Biochemist: Which surface does the antibody cover on this FeoA family protein from Candidatus Colimorpha enterica?

The target sequence is MTRKMSELKPGQSGRVTELHNTGDIRRRLLDLGFTPGSVVRCIGKSPLGDPTAFSVKGTVIAVRRADSEKITVAAEERKDNYR

The starting antibody Fv is VH: QVQLQQPGSELVRPGASVKLSCKASGYTPTYSVYHWVKQRPGQGLEWIGNIDPVLIYANYNEKFKRKATLTVDTSSNTAYMELSSLTSEDSAVYFCTVLEVLYWGQGTSVTVSS VL: DVVMTQTPLSLPVSLGDQASISCRSSQSLVDSNGDTFLHWYLQKPGQSPKLLIYKASNRFSGVPDRFSGSGSGTDFTLKISRVEAEDLGVYFCSQSKDDPITFGGGTKLEIK

Structure prediction before any mutation:
Amino acid sequence: MTRKMSELKPGQSGRVTELHNTGDIRRRLLDLGFTPGSVVRCIGKSPLGDPTAFSVKGTVIAVRRADSEKITVAAEERKDNYR
Amino acid sequence: QVQLQQPGSELVRPGASVKLSCKASGYTPTYSVYHWVKQRPGQGLEWIGNIDPVLIYANYNEKFKRKATLTVDTSSNTAYMELSSLTSEDSAVYFCTVLEVLYWGQGTSVTVSS
Amino acid sequence: DVVMTQTPLSLPVSLGDQASISCRSSQSLVDSNGDTFLHWYLQKPGQSPKLLIYKASNRFSGVPDRFSGSGSGTDFTLKISRVEAEDLGVYFCSQSKDDPITFGGGTKLEIK
């Protein structure tokens, strides 16, 4: 089941499936690690609710809803920690 | 707390260009995207566009796409807006903001005088 | 573009009065997560706008509790329960759901 990356709530993760972004923003998102197969995690939202911070490939990147709504993910929960 | 420093005023001639600055100081939150807003005397507020200092990517209101150019210098935490081919319609106060129009600079008053 | 229609244009009051300002959007401001991207600002003469209410009903830090926001979807209200002299100025609503970010035309709160 897929959903928009913009729909991830803080603490939720998803695996990128498709990007529908176009032009230069698409290229820059891909360069930053928003690529099919990558796991992204929603870290938090700014006070007014946009942009949203996502963790991808060890980096935290703020993405506006206008861009994150064009990225699809297969939603995943965070894996359990080992003791 | 974030503070946005803008020059107070600019006097320019018709047909010229002007480059406005917005220097961020203090704590700069991870989410900072610089937005620019125009306010003509006695009129409302118009969003010009924004620039993301991490993505180095600008979005423009279609109305301003041929008027404004947004840039950012991350080493100095300064956003810039260049307004080209100035006319009297460009006489206004120009604000910069961060965090999706949460924190505002004091604005730069641009006067285009013939 | 999302059109923001604000009424009244001018709102004369006596100090101590209740004031009510309306803002309507041409489209719903609620996103797929249920967040409402409607905000209220006060601009005093010679100053930049200052945030009062965000996401329709949340008071920003330091804003007195005599300010309240309500509404949903496309119809929003800012209320001031007891107007003080420091409340005078121009009030703007704004939406940040869709680019371009747009603002209401403003309501001038002034002494009767």

Structural biologist: It covers an exposed target loop from Ser46 to Pro51, the strands nearby, Arg64 and Arg65, and a helix bearing Ile25 and Arg28. Numbering runs sequentially along each chain, without an antibody scheme. All structures and binding effects here are computed, and none has been tested experimentally.

Biochemist: What does heavy-chain Tyr57→Arg/Glu100→Met do?

Structural biologist: It is predicted to bind worse than the start. Arg57 in CDR-H2 stays against target Ile25 and gains a salt bridge to Asp67. In CDR-H3, Met100 touches target Arg64 but cannot keep the glutamate's salt bridge to it. That loss may outweigh the gain.

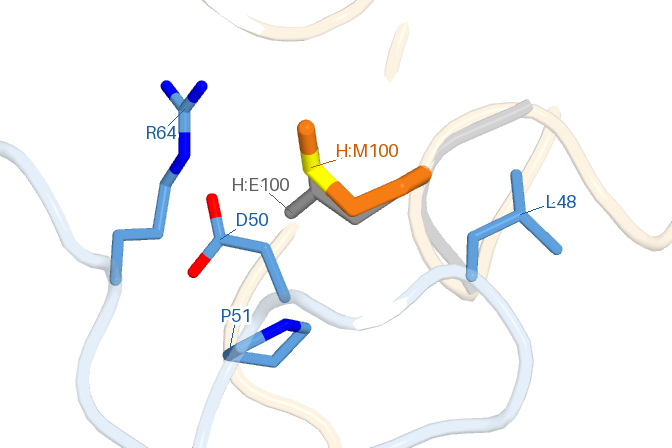
Heavy-chain Glu100→Met near target Asp50 and Arg64, with the old side chain gray, the new one orange and target residues blue. The close-ups each come from a single predicted structure, whose polar contacts are dashed; some don't hold up in repeat predictions, and the text doesn't count them.

Biochemist: And heavy-chain Asp52→Lys?

Structural biologist: This mutant also scores below the start. The CDR-H2 aspartate only grazes target Ala62, whereas lysine lies against target Arg64, where the positive charges probably repel.

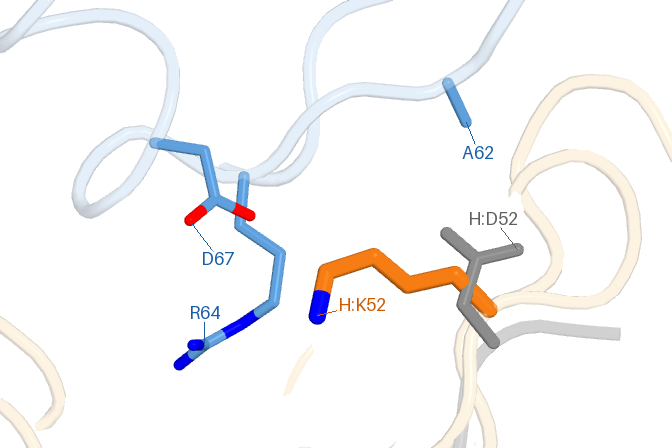
Heavy-chain Asp52→Lys with target Ala62, Arg64 and Asp67.

Biochemist: What about its neighbor, heavy-chain Pro53→Lys?

Structural biologist: It is predicted to bind better and becomes the working design. Neither residue makes a lasting contact with the target, so the contacts don't explain the gain. Replacing proline might let CDR-H2 settle differently.

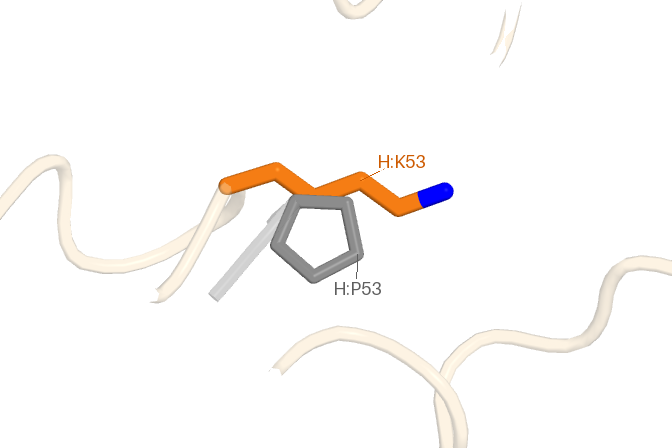
Heavy-chain Pro53→Lys, with no target residue close enough to draw.

Biochemist: How does heavy-chain Lys53→Pro/Leu99→Gly compare?

Structural biologist: It scores below the working design. Leu99 in CDR-H3 only brushes the target loop, and Gly99 makes a backbone hydrogen bond to target Ser46. But restoring Pro53, still without steady contact, undoes the previous gain, so glycine's own effect is unclear. Lys53 stays.

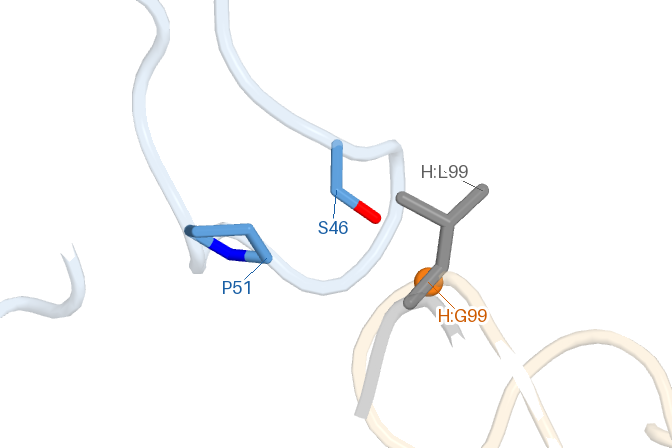
Heavy-chain Leu99→Gly with target Ser46 and Pro51.

Biochemist: Suppose we combine heavy-chain Glu100→Asp/light-chain Phe37→Ile?

Structural biologist: That is expected to reduce affinity sharply. Aspartate remains near the like-charged target Asp50 but loses the salt bridge to Arg64, probably because it is shorter. In CDR-L1, Ile37 gives up phenylalanine's contact with target Gly49, and light-chain Asn33 loses its hydrogen bond to the target's Ser6 backbone. Either mutation could be responsible.

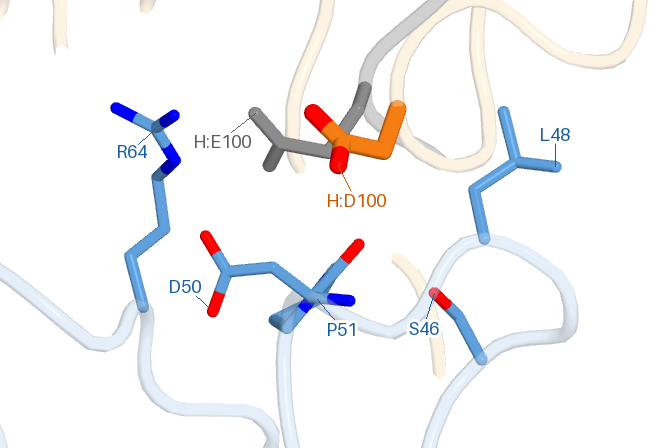
Heavy-chain Glu100→Asp with target Asp50, Pro51 and Arg64.

Biochemist: What happens with heavy-chain Thr30→Leu/light-chain Lys97→Tyr?

Structural biologist: The pair is predicted to bind better, and both mutations join the working design. In CDR-H1, threonine hardly reaches the target, while leucine rests on target Ala53. In CDR-L3, Tyr97 keeps the backbone hydrogen bond to target Arg65 and replaces a nearby positive charge with a ring lying against that arginine. Both changes plausibly help, but their shares are unknown.

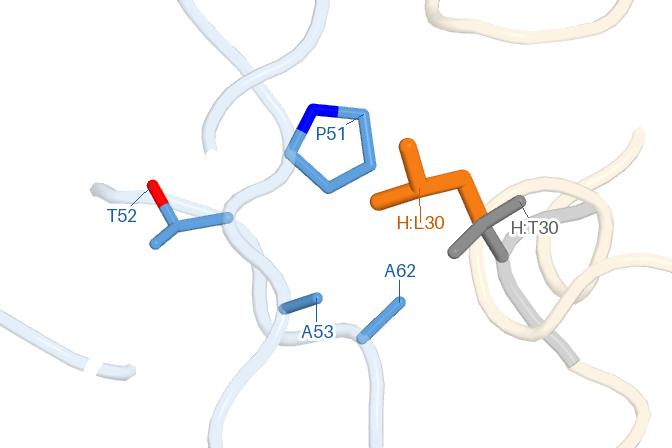
Heavy-chain Thr30→Leu with target Pro51, Ala53 and Ala62.

Biochemist: And light-chain Phe37→Tyr?

Structural biologist: It scores about level with the working design, which keeps phenylalanine. Both rings cover target Gly49, and the added hydroxyl seems to matter little.

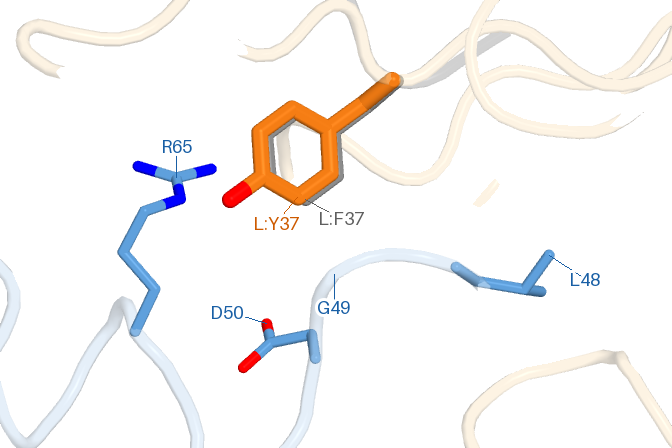
Light-chain Phe37→Tyr with target Leu48, Gly49 and Arg65.

Biochemist: Where does heavy-chain Leu102→Tyr/light-chain Tyr97→Leu land?

Structural biologist: Far below the working design in predicted affinity. Tyr102 in CDR-H3 still meets target Pro47 and Leu48, as leucine does. Leu97, however, loses both the hydrogen bond and the side-chain contact with target Arg65, and light-chain Asn33 lets go of target Ser6. That points toward position 97, without clearing the bulkier Tyr102.

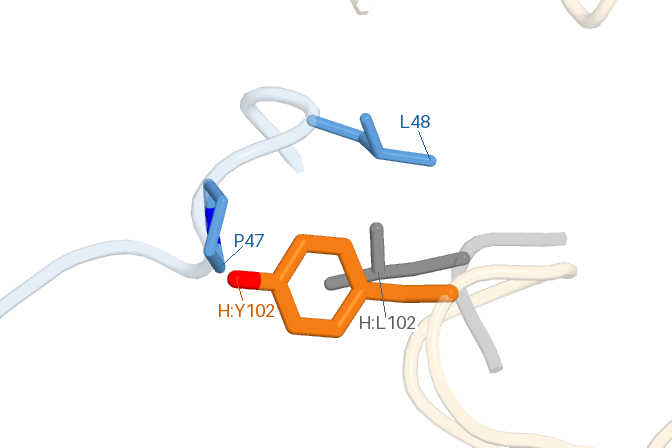
Heavy-chain Leu102→Tyr with target Pro47 and Leu48.

Biochemist: What does heavy-chain Glu100→Ser do by itself?

Structural biologist: It is expected to reduce affinity. Serine removes the negative charge beside target Asp50, but it also forfeits the salt bridge to Arg64 and scarcely reaches the loop. Methionine and aspartate lose that bridge too, suggesting that this position needs both charge and length.

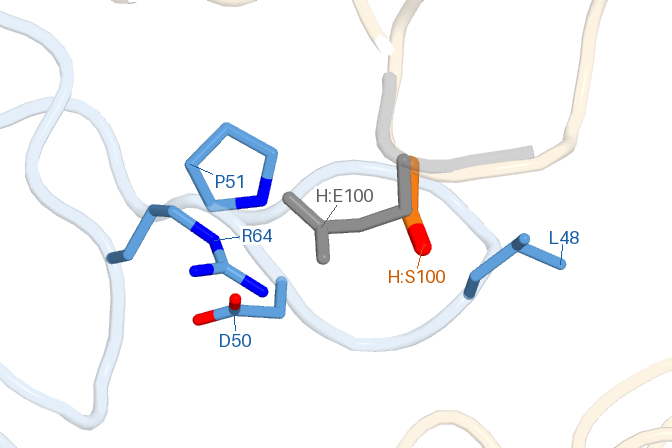
Heavy-chain Glu100→Ser with target Asp50, Pro51 and Arg64.

Biochemist: And light-chain Phe37→Leu?

Structural biologist: This mutant is predicted to bind worse. Like isoleucine, leucine leaves target Gly49 and only skims Leu48, and light-chain Asn33 again loses its bond to target Ser6. Glycine leaves the backbone exposed, and a flat ring probably covers it better than a branched side chain can.

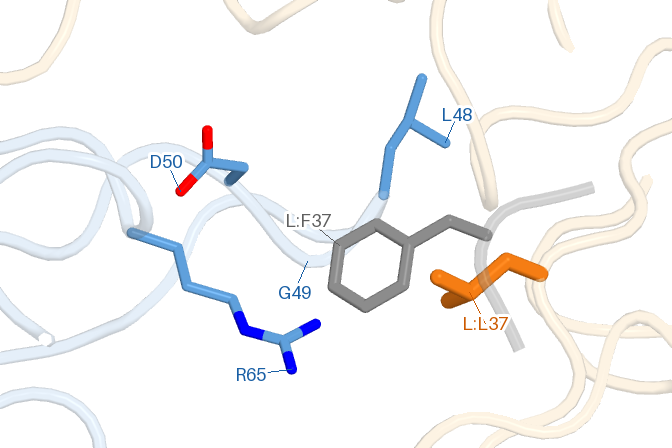
Light-chain Phe37→Leu with target Leu48, Gly49 and Asp50.

Biochemist: How does heavy-chain Ser32→Gly/Leu102→Pro fare?

Structural biologist: It scores far below the working design. Pro102 loses leucine's snug fit with target Pro47 and Leu48. In CDR-H1, Gly32 drops serine's faint contact with target Ala62, while heavy-chain Leu30 and Val33 come away from target Ala53 and Arg64. Both mutations alter backbone flexibility, so either might reshape its loop.

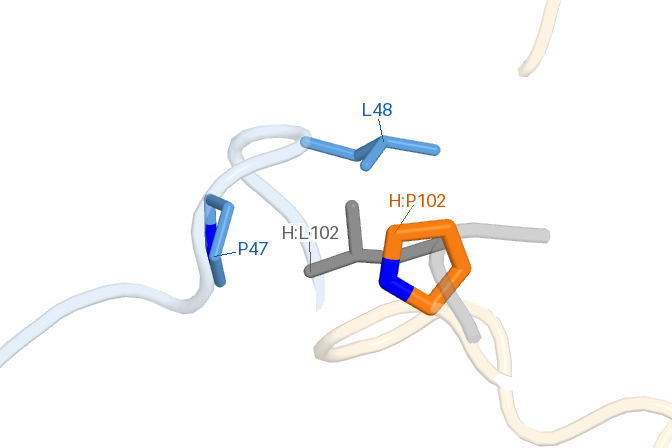
Heavy-chain Leu102→Pro with target Pro47 and Leu48.

Biochemist: What about heavy-chain Tyr57→Pro/light-chain Ser96→Arg?

Structural biologist: A large reduction in affinity is expected. Pro57 keeps the contact with target Ile25 and adds Asp24. Arg96 in CDR-L3 presses against target Leu48, which serine only grazes, and light-chain Lys55 loses touch with that leucine. A large charged group may suit this hydrophobic spot poorly, or proline may strain CDR-H2.

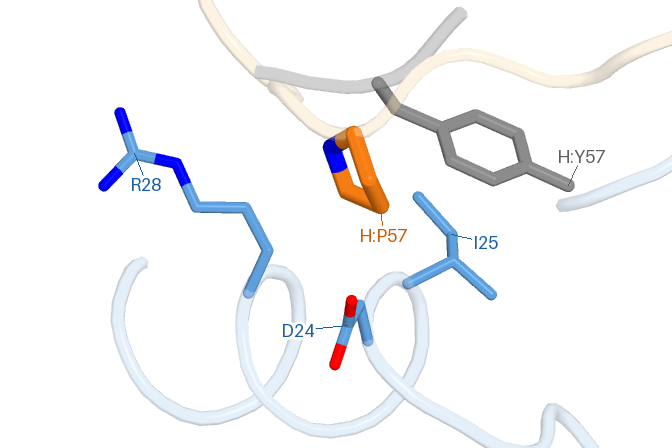
Heavy-chain Tyr57→Pro with target Asp24, Ile25 and Arg28.

Biochemist: And light-chain Asp31→Thr/Ser96→Phe?

Structural biologist: The mutant is predicted to bind much worse. Thr31 in CDR-L1 makes closer contact with target Arg65 than aspartate does, though without the complementary charge. Phe96, like serine, hardly touches that arginine. The contacts explain little, but both mutants with a large residue at 96 score poorly, so space there may be limited.

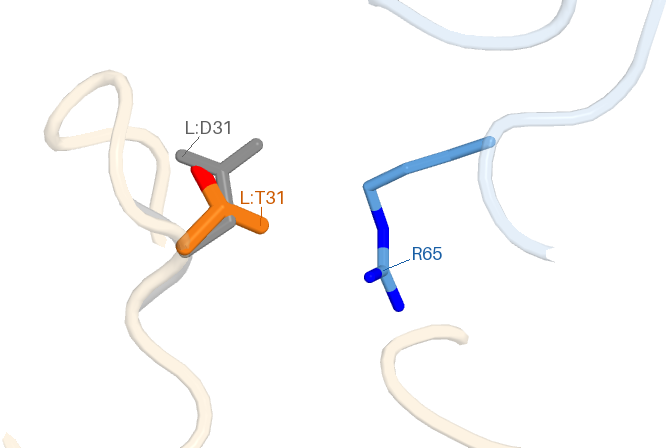
Light-chain Asp31→Thr with target Arg65.

Biochemist: What comes of heavy-chain Ile56→Glu/Leu99→Glu?

Structural biologist: It is expected to enhance affinity, and the working design takes both mutations. Glu56 in CDR-H2 keeps isoleucine's contact with target Arg28 and adds a salt bridge. Leu99, by now resting against target Ser46 and Pro51, gives way to a glutamate that hydrogen-bonds to Ser46. Each gives a polar target residue a polar partner, which may explain their joint gain.

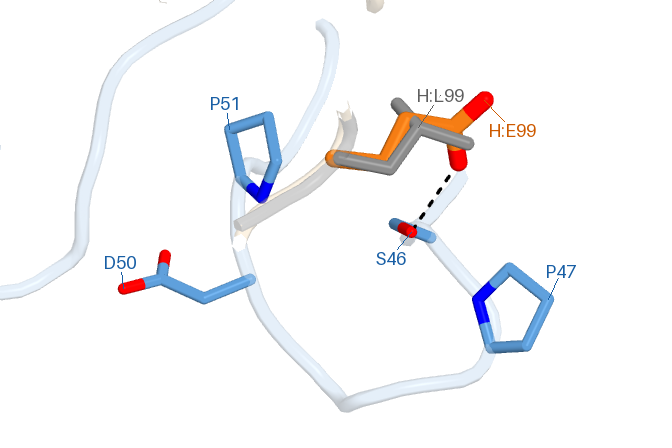
Heavy-chain Leu99→Glu with target Ser46, Asp50 and Pro51.

Biochemist: What does heavy-chain Ser32→Leu do?

Structural biologist: It scores far below the working design. Leucine loses serine's light touch on target Ala62 and finds no stable partner. Its heavy-chain neighbors shift, with Pro29 leaving target Val60, Leu30 leaving Pro51 and Val33 leaving Arg64. Since the glycine mutant also rearranges these contacts, serine probably helps shape CDR-H1.

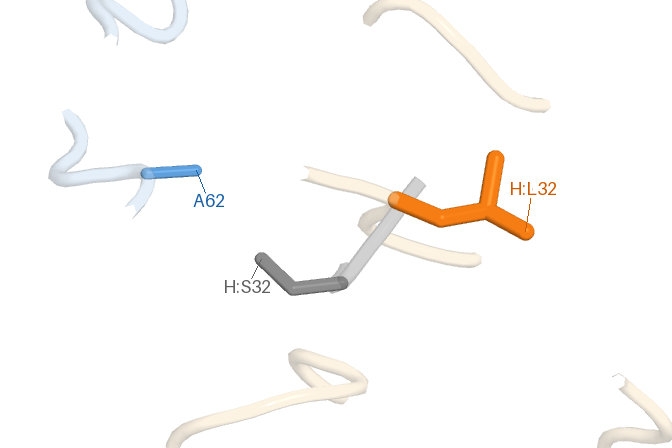
Heavy-chain Ser32→Leu with target Ala62.

Biochemist: And heavy-chain Leu102→Met/light-chain His39→Val?

Structural biologist: It is predicted to bind far worse. Met102 preserves the contacts with target Pro47 and Leu48. In CDR-L1, the smaller Val39 hardly reaches target Leu48, which histidine lies against, and light-chain framework Leu51 loses that contact too. A looser pocket around Leu48 is a plausible cause, though methionine may contribute.

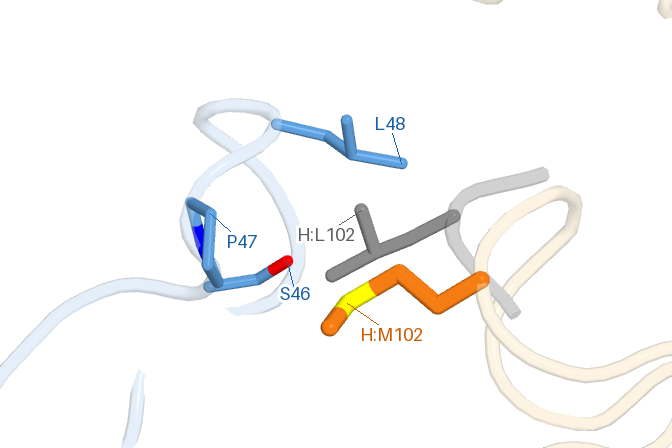
Heavy-chain Leu102→Met with target Ser46, Pro47 and Leu48.

Biochemist: Which design is best overall?

Structural biologist: The one carrying heavy-chain Thr30→Leu/Pro53→Lys/Ile56→Glu/Leu99→Glu and light-chain Lys97→Tyr. It is predicted to bind far better than the start, and its interface is modeled with confidence.

Its sequence is VH: QVQLQQPGSELVRPGASVKLSCKASGYTPLYSVYHWVKQRPGQGLEWIGNIDKVLEYANYNEKFKRKATLTVDTSSNTAYMELSSLTSEDSAVYFCTVEEVLYWGQGTSVTVSS VL: DVVMTQTPLSLPVSLGDQASISCRSSQSLVDSNGDTFLHWYLQKPGQSPKLLIYKASNRFSGVPDRFSGSGSGTDFTLKISRVEAEDLGVYFCSQSYDDPITFGGGTKLEIK

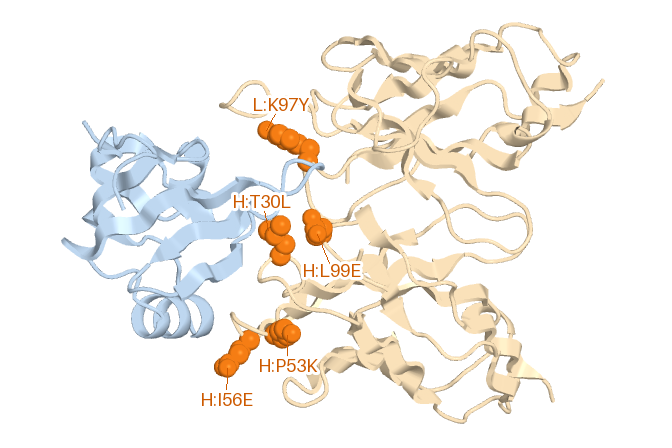
The final complex, with the target pale blue, the binder pale orange and side chains that differ from the start as orange spheres.

Biochemist: So what does this target want from a binder?

Structural biologist: The predictions favor a close-fitting pocket for target Pro47 and Leu48, lined by heavy-chain Leu102 and light-chain His39, Leu51, Tyr54 and Lys55. Target Gly49 suits an aromatic ring at light-chain 37, either phenylalanine or tyrosine.

Around that loop, they favor acidic partners for target arginines: heavy-chain Glu100 and light-chain Asp99 for Arg64, and heavy-chain Glu56 for Arg28. Heavy-chain Glu99 offers target Ser46 a hydrogen bond, light-chain Tyr97 lies along target Arg65, and heavy-chain Leu30 covers target Pro51 and Ala53. The mutations at 30, 56, 97 and 99 are supported only in pairs. Lysine is preferred to proline at heavy-chain 53, for reasons that remain unclear.

The predictions argue against a positive charge beside target Arg64, shortening or neutralizing heavy-chain Glu100, branched aliphatic residues at light-chain 37, and enlarging heavy-chain Ser32. Less certainly, they disfavor bulk at light-chain 96 and changes that loosen the pocket around target Leu48.